# Editing a minibinder against the VWFA domain of mouse von Willebrand factor A domain-containing protein 5B2

Target, the VWFA domain: ELLFLLDGSGAGHKDAIVLAVKSLPAQTLVNLAIFGTLVQPLFPESRPCSDDTVQLICESIETLQTVNGPPDMLAVLDWALGQPQHRAYPRQMFLITAASPTAATTHQALEFMRWHRGAARCFSFALAPACRQLLHDLSVLSRGQAYFLRPGERLQPKLVQALRKALEPALSDI

Starting binder: MSAVIREEIRRFRRQARFLERRLEAVERTGSLPGVEYTPSELETMRRYIRRNYRKVRALLRELRRRAR

The two are predicted to dock like this:
Amino acid sequence: ELLFLLDGSGAGHKDAIVLAVKSLPAQTLVNLAIFGTLVQPLFPESRPCSDDTVQLICESIETLQTVNGPPDMLAVLDWALGQPQHRAYPRQMFLITAASPTAATTHQALEFMRWHRGAARCFSFALAPACRQLLHDLSVLSRGQAYFLRPGERLQPKLVQALRKALEPALSDI
Amino acid sequence: MSAVIREEIRRFRRQARFLERRLEAVERTGSLPGVEYTPSELETMRRYIRRNYRKVRALLRELRRRAR
Repeated sequence: ELLFLLDGSGAGHKDAIVLAVKSLPAQTLVNLAIFGTLVQPLFPESRPCSDDTVQLICESIETLQTVNGPPDMLAVLDWALGQPQHRAYPRQMFLITAASPTAATTHQALEFMRWHRGAARCFSFALAPACRQLLHDLSVLSRGQAYFLRPGERLQPKLVQALRKALEPALSDI
Repeated sequence: MSAVIREEIRRFRRQARFLERRLEAVERTGSLPGVEYTPSELETMRRYIRRNYRKVRALLRELRRRAR
């Protein structure tokens, strides 16, 4: 199961996300959520990656409504980690954000990830001026990986690298 | 602190109310623009709304406990 979690800055990298989704195996479970102060999932539950589902995701990315307010890291983590587990589909999160929360919110987010350790791997993509330490720590706690992007840097190569790692569940225990 | 608890309450309420509005729109028109939901998916939305309100109730009890 792959969850793409985008704030307003993450949605600005839509071409890379569209290409990534189009490359997913057909039996892969996928969902997408845009977050500001509200979390706006595309589907109520993850769907198999059919041609129709891929098209809906791509169209939604192209026509996304304006994200309301600053990105709420706790809200998106609560939504993503609070969903029922799919027994045959380990949860992988692709968190693409420029969020730089307060120290208090950072602490709460890390404690929340620690409490849910093992529920999902988080591959984080820190867009400038995101808090690199927070995104690094979220990925380490969940046995994922963090990627840091400079202004103007392309997301696609890093996203492809992360997807390769996420889609190798039999070999990802190394 | 009570301020952290109040912020959590606001967060869960906002999300629950957003999903209620989305559910009402789907029930009225049959879909969101370009997206149709199955009966199972609609029940998942209802379940998540109820879960958020359960969290609000638990946090309100904790807030009252601390206000003694």

All structures and binding changes here came from a prediction model's assessment of each interface, and none was measured.

## Design 1

The binder received valine in place of Arg22, a first-helix residue that hydrogen-bonded to the backbone of target Pro41. There was reason to expect much weaker binding than with the starting design, which remained the incumbent. The model could not place the variant reliably, perhaps because valine was too short to reach that part of the target.

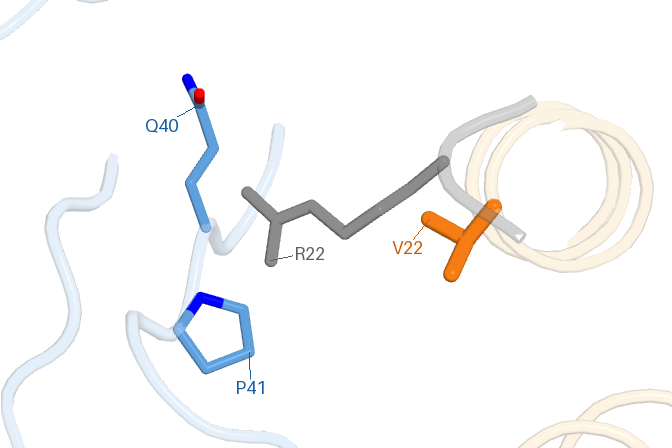
Valine in place of Arg22, overlaid on the earlier pose near target Gln40 and Pro41, with the old side chain gray, the new one orange and the target blue. Each close-up shows one of several predicted models, with close polar atoms joined by dashes; only those that persist from model to model count as bonds in the text.

## Design 2

Leucine went in place of Phe12, which lay against target Asp78, and phenylalanine in place of Ser40, which grazed target Glu45 from the second helix. Predicted affinity stood far below the incumbent's. No dependable complex emerged, and either lost aromatic packing or added bulk could have been responsible.

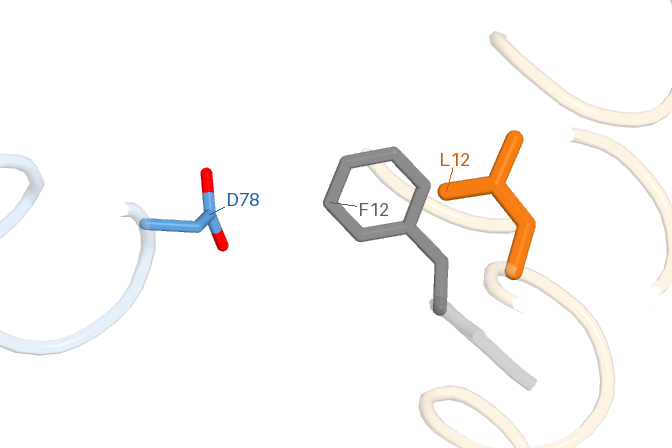
Leucine in place of Phe12, overlaid on the earlier pose beside target Asp78.

## Design 3

In the loop between the helices, glutamine went in place of Pro33, which had no lasting target contact, and proline in place of Glu36, whose backbone hydrogen-bonded to target Arg47. This binder was predicted to bind more strongly and became the incumbent.

Pro36 kept the backbone bond, Gln33 found no stable partner, and binder Val35 gained packing against target Leu56. Moving the proline may have settled the loop into a better shape, though neither edit was tested alone.

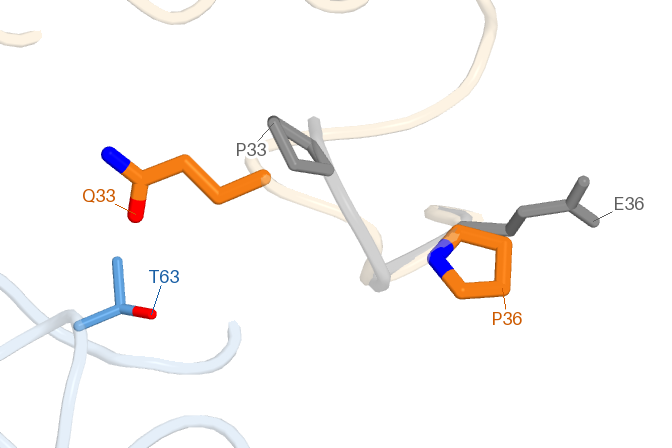
Proline in place of Glu36 and glutamine in place of Pro33, with target Thr63.

## Design 4

The first helix took leucine in place of Arg14 and alanine in place of Phe18. Both old residues touched target Leu38; the arginine also formed a salt bridge with target Asp72, and the phenylalanine rested on target Gln40. The pair was expected to weaken binding greatly and was dropped.

Both replacements still touched Leu38, but the other two contacts vanished, and binder Arg11 left target Leu74 and Ala75. New links from binder Glu8 to target Gln108 and binder Lys55 to target Asp78 apparently could not offset the lost charge pairing and packing.

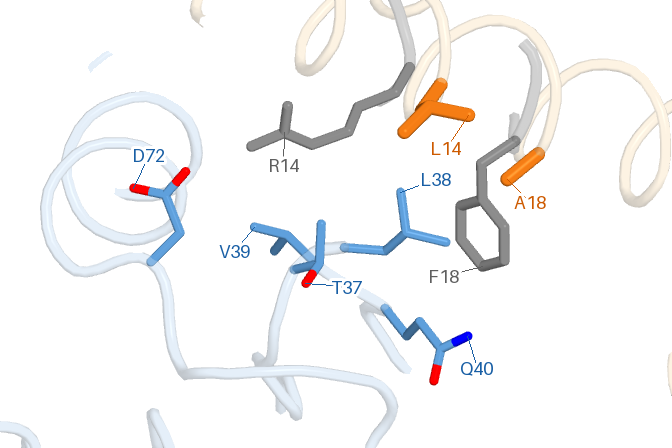
Leucine in place of Arg14 and alanine in place of Phe18, with target Thr37 through Gln40 and Asp72.

## Design 5

Histidine went in place of Gln15 and proline in place of Tyr37. The glutamine had packed against target Val39 and hydrogen-bonded to its backbone; the tyrosine had bonded to the backbone of target Leu42 and leaned on target Pro44. Modelled affinity fell far below the incumbent's. The binding mode became uncertain, plausibly because two anchors to the target backbone were changed at once.

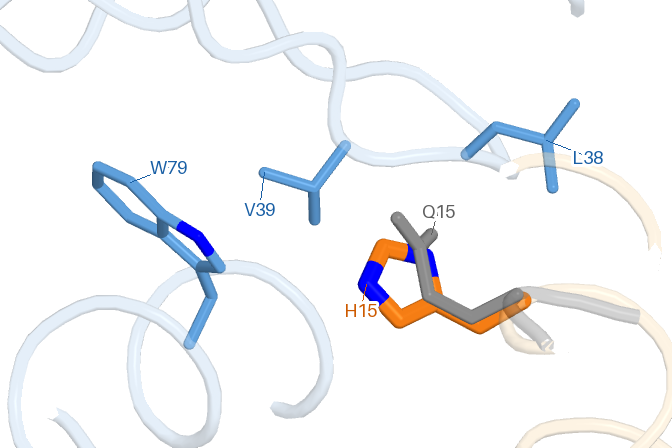
Histidine in place of Gln15, overlaid on the earlier pose near target Leu38, Val39 and Trp79.

## Design 6

The edit was tryptophan in place of Phe18, whose ring covered target Leu38 and Gln40. This binder was predicted to bind more weakly than the incumbent.

Trp18 kept both contacts and added target Pro41, while binder Ser40 and Lys55 gained polar links to target Glu45 and Asp78, respectively. However, binder Arg11 lost target Leu74 and Ala75, and binder Phe12 lost its packing on Asp78. The larger ring may have levered the first helix out of its seat.

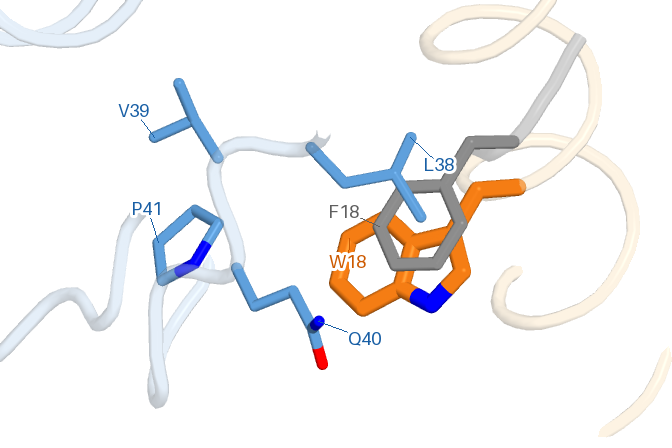
Tryptophan in place of Phe18, with target Leu38 through Pro41.

## Design 7

The second helix took arginine in place of Glu41 and isoleucine in place of Arg51. The glutamate had paired with target Arg47 and touched target Pro44 and the like-charged Glu45; the old arginine had paired with target Asp78. There was reason to expect far weaker binding, and the incumbent stayed.

The model found no convincing arrangement. Removing the partners of two target charges, and putting a positive charge near Arg47, was a plausible cause.

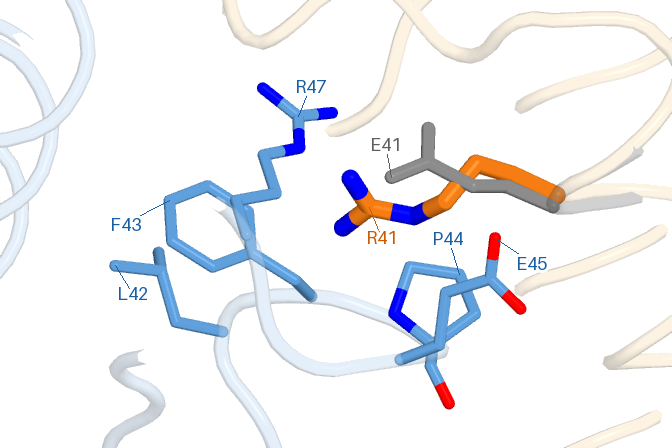
Arginine in place of Glu41, overlaid on the earlier pose near target Leu42 through Glu45 and Arg47.

## Design 8

Asparagine went in place of Glu8, which only brushed target Gln108 from early in the first helix. Predicted affinity stood above the incumbent's, and the edit was carried forward.

Asn8 hydrogen-bonded to Gln108. Binder Arg11 gained packing on target Asp72, binder Arg14 bonded to the backbone of target Thr37, and binder Lys55 paired with target Asp78. A short, neutral amide probably let the helix sit more closely on this acidic surface.

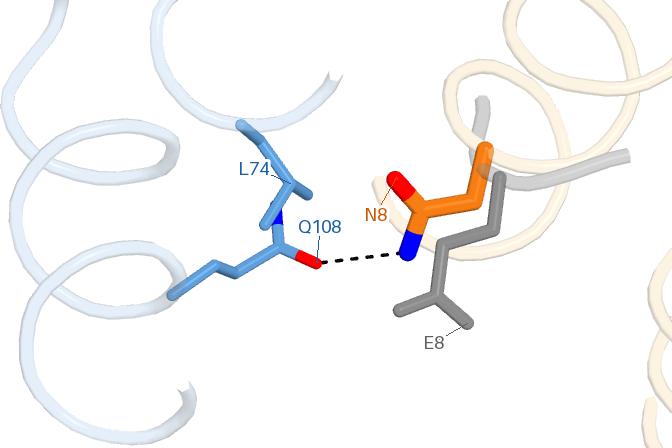
Asparagine in place of Glu8, with target Leu74 and Gln108.

## Design 9

Next came tyrosine in place of Asn8, the hydrogen-bond partner of target Gln108. The computed result was weaker binding, so asparagine stayed.

Tyr8 packed on target Leu74 instead, and binder Tyr48 bonded to target Asp78, but the links just gained by binder Arg14 and Lys55 disappeared. The position seemed to suit a compact polar group better than a ring.

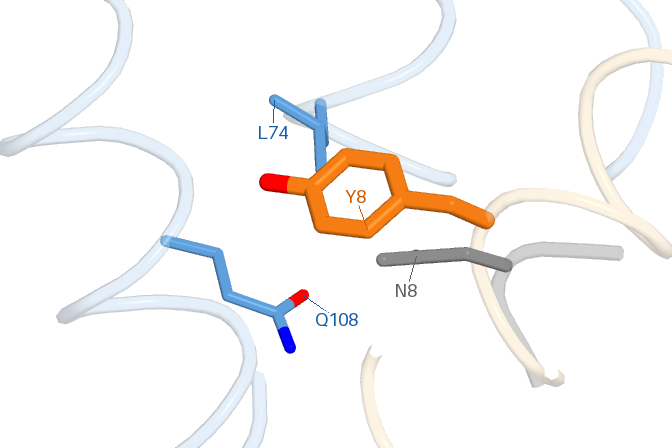
Tyrosine in place of Asn8, with target Leu74 and Gln108.

## Design 10

This design had lysine in place of Phe12, which rested on target Asp78, and tryptophan in place of Gln15, which bonded to the backbone of target Val39. Binding was expected to be much weaker than the incumbent's.

No trustworthy complex was obtained. Lysine might have complemented Asp78, but it gave up the flat ring, and tryptophan may have crowded Val39; their effects could not be separated.

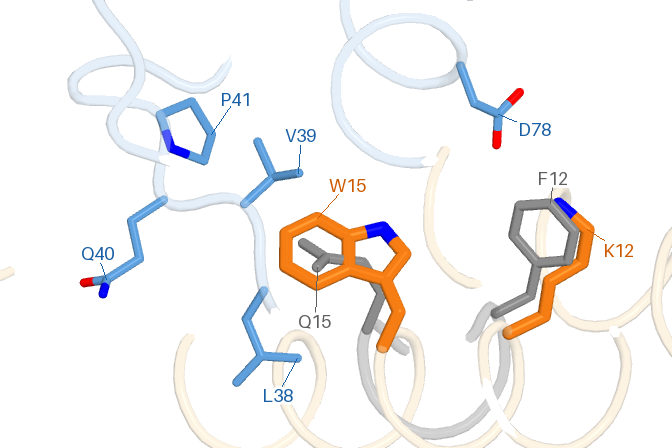
Tryptophan in place of Gln15 and lysine in place of Phe12, with target Leu38 through Pro41 and Asp78.

## Design 11

Near the binder's amino terminus, asparagine went in place of Val4, which skimmed target Ala104 and Gln108, and tyrosine in place of Glu7, which skimmed target Thr105. Predicted affinity was about level with that of the incumbent, which was retained.

Asn4 hydrogen-bonded to target Gln108 and Tyr7 to target Asp72. Binder Arg11 switched from Asp72 to target Asp78, and binder Arg14 lost its bond to target Thr37, so gains and losses seemingly cancelled.

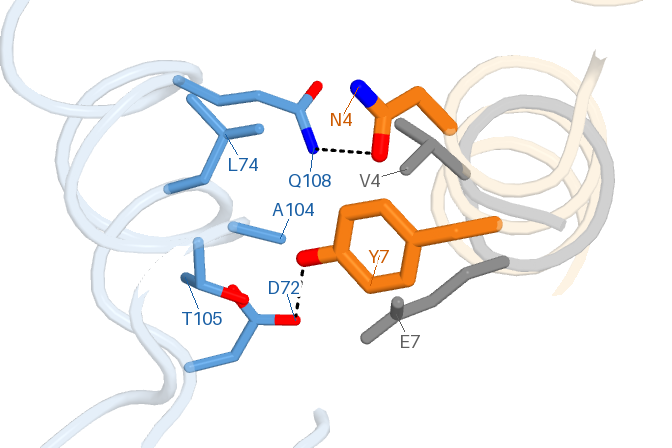
Asparagine in place of Val4 and tyrosine in place of Glu7, with target Asp72, Leu74, Ala104, Thr105 and Gln108.

## Design 12

The loop took phenylalanine in place of Pro36, whose backbone bonded to target Arg47, and arginine in place of Tyr37, which engaged target Leu42 and Pro44. This binder was predicted to bind far more weakly than the incumbent. Its placement was unreliable, and either a looser loop or the missing tyrosine could have explained that.

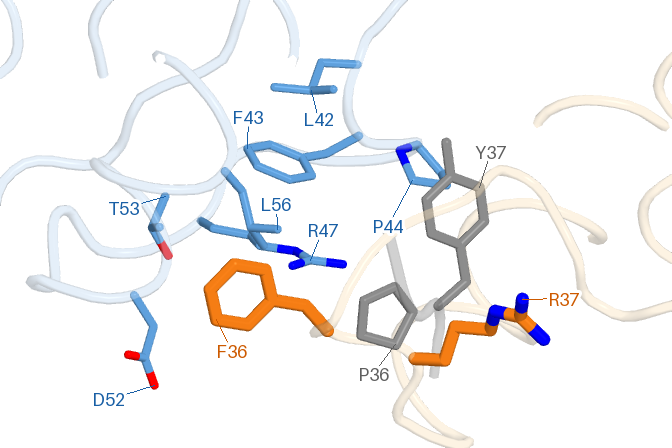
Arginine in place of Tyr37 and phenylalanine in place of Pro36, overlaid on the earlier pose near target Leu42 through Pro44, Arg47 and Leu56.

## Design 13

The edit was isoleucine in place of Val35, a loop residue nestled against target Phe43 and Leu56. There was reason to expect neither stronger nor weaker binding, and valine stayed. Ile35 kept both contacts and added target Leu42, suggesting that this hydrophobic patch had room for another carbon but little need of it.

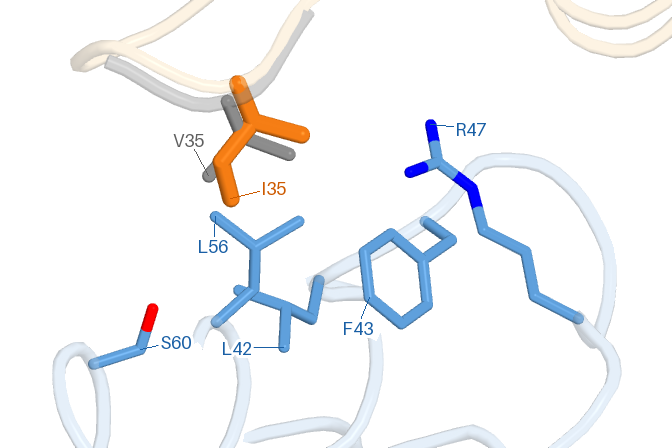
Isoleucine in place of Val35, with target Leu42, Phe43, Arg47, Leu56 and Ser60.

## Design 14

Arginine went in place of Tyr48, which lay against target Trp79 from the second helix. Modelled affinity stood roughly level with the incumbent's, and the edit was not kept. Arg48 still packed on Trp79, bonded to its backbone and reached target Gln83, so a long polar chain could apparently stand in for the ring.

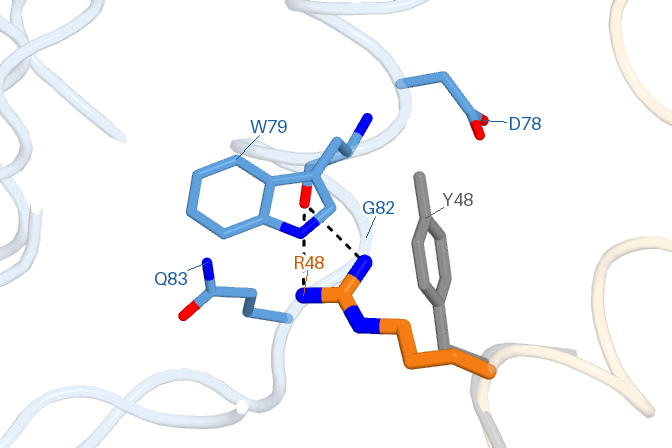
Arginine in place of Tyr48, with target Asp78, Trp79, Gly82 and Gln83.

## Design 15

Here the only edit was arginine in place of Tyr37, which bonded to the backbone of target Leu42 and packed on target Pro44. Predicted binding was far weaker than the incumbent's.

Again the model could not settle on a complex, so this edit alone could account for design 12. Tyrosine probably supplied both a flat face for Pro44 and a well-placed hydrogen bond, a combination neither arginine nor proline would reproduce.

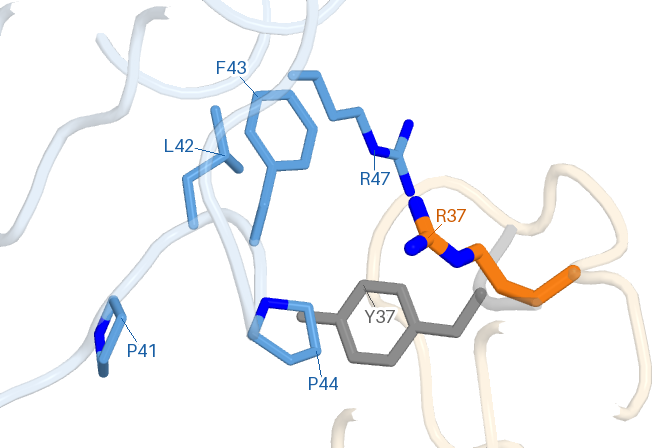
Arginine in place of Tyr37, overlaid on the earlier pose near target Pro41 through Pro44 and Arg47.

## Design 16

The loop received phenylalanine in place of Gln33, which made only glancing contact with target Leu64. Binding was expected to be about the same, and glutamine stayed. Phe33 merely brushed target Thr63, presumably lying too far out to bury its ring.

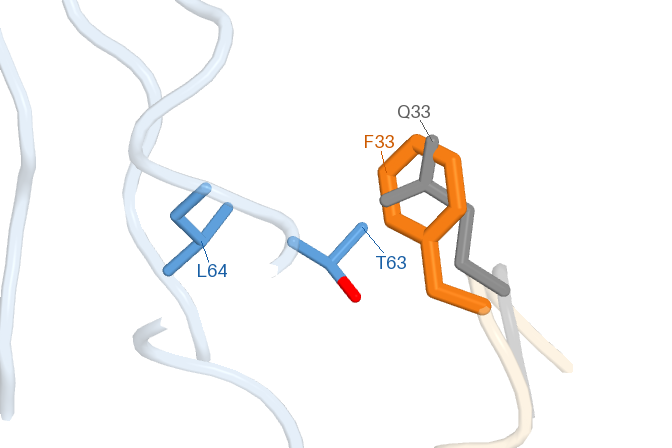
Phenylalanine in place of Gln33, with target Thr63 and Leu64.

## Design 17

The second helix took glutamine in place of Tyr48, which packed on target Trp79, and tyrosine in place of Asn52, which had no consistent target contact. Predicted affinity stood above the incumbent's, and both edits were carried forward.

Gln48 lightly touched target Gly82, Gln83 and Pro84, while Tyr52 grazed target Asp78 and Trp79. Binder Arg22 regained its bond to the backbone of target Pro41, which had lapsed along the way. These modest contacts did not clearly explain the gain, and neither edit could be credited alone.

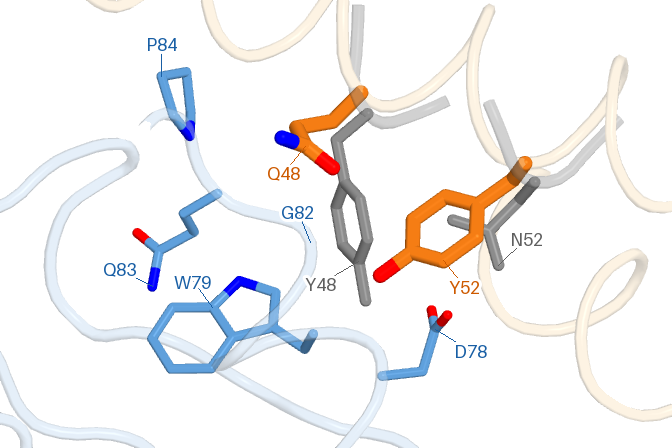
Glutamine in place of Tyr48 and tyrosine in place of Asn52, with target Asp78, Trp79 and Gly82 through Pro84.

## Design 18

Tryptophan went in place of Arg22, which bonded to the backbone of target Pro41, and valine in place of Thr44, which touched target Pro44 and hydrogen-bonded to target Glu45. This binder was predicted to bind about as strongly as the incumbent and did not replace it.

Trp22 spread across target Pro41 through Pro44, and Val44 packed on Glu45. Binder Phe18, Ser40 and Gln48 gained contacts, while binder Arg14 and Val35 lost some packing. Unlike valine in design 1, tryptophan may have been large enough to trade the arginine's hydrogen bond for surface coverage.

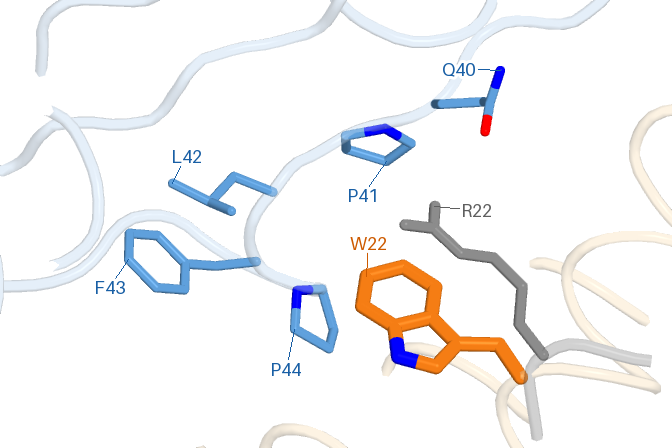
Tryptophan in place of Arg22, with target Gln40 through Pro44.

## What the target wanted from a binder

The best binder was design 17, predicted to bind far better than the start and modelled with a confident interface. It retained the edits to Asn8, Gln33, Pro36, Gln48 and Tyr52.

Final binder: MSAVIRENIRRFRRQARFLERRLEAVERTGSLQGVPYTPSELETMRRQIRRYYRKVRALLRELRRRAR

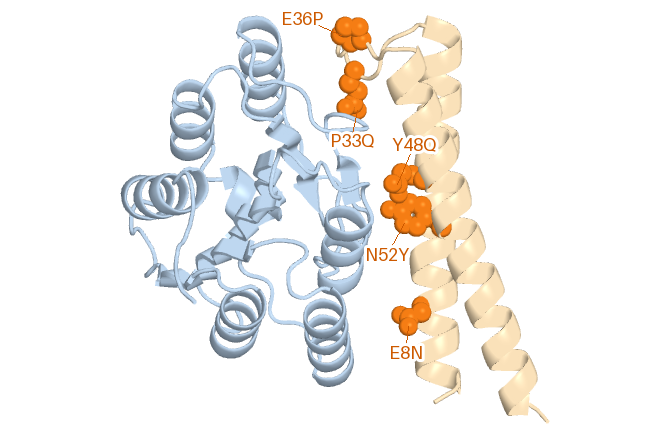
The final complex, with the target pale blue, the binder pale orange and the side chains that differ from the start as orange spheres.

The predictions favored a binder that followed the target's Thr37 to Arg47 stretch, combining backbone hydrogen bonds with packing. Binder Gln15, Arg22 and Tyr37 bonded to the backbone of target Val39, Pro41 and Leu42, respectively, with the tyrosine most clearly needed. Position 22 seemed to need a long side chain, position 18 preferred phenylalanine to tryptophan, and position 35 accepted valine or isoleucine against target Phe43 and Leu56. Binder Thr44 and Met45 helped cover target Pro44.

Around this stretch, the favored designs matched charges: binder Arg11 and Arg14 with target Asp72, binder Arg51 and Lys55 with target Asp78, and binder Glu41 with target Arg47. They also kept binder Phe12 against Asp78 and a small amide at position 8 for target Gln108. Binder Gln33 with Pro36, and Gln48 with Tyr52, were supported only as pairs.

The predictions argued against replacing binder Tyr37, shrinking position 22 to valine, or adding bulk at positions 8 and 18. Removing salt bridges or changing binder Phe12 or Gln15 also looked risky, though the evidence came only from paired edits. Extra contacts often brought no predicted gain, particularly when existing ones were displaced.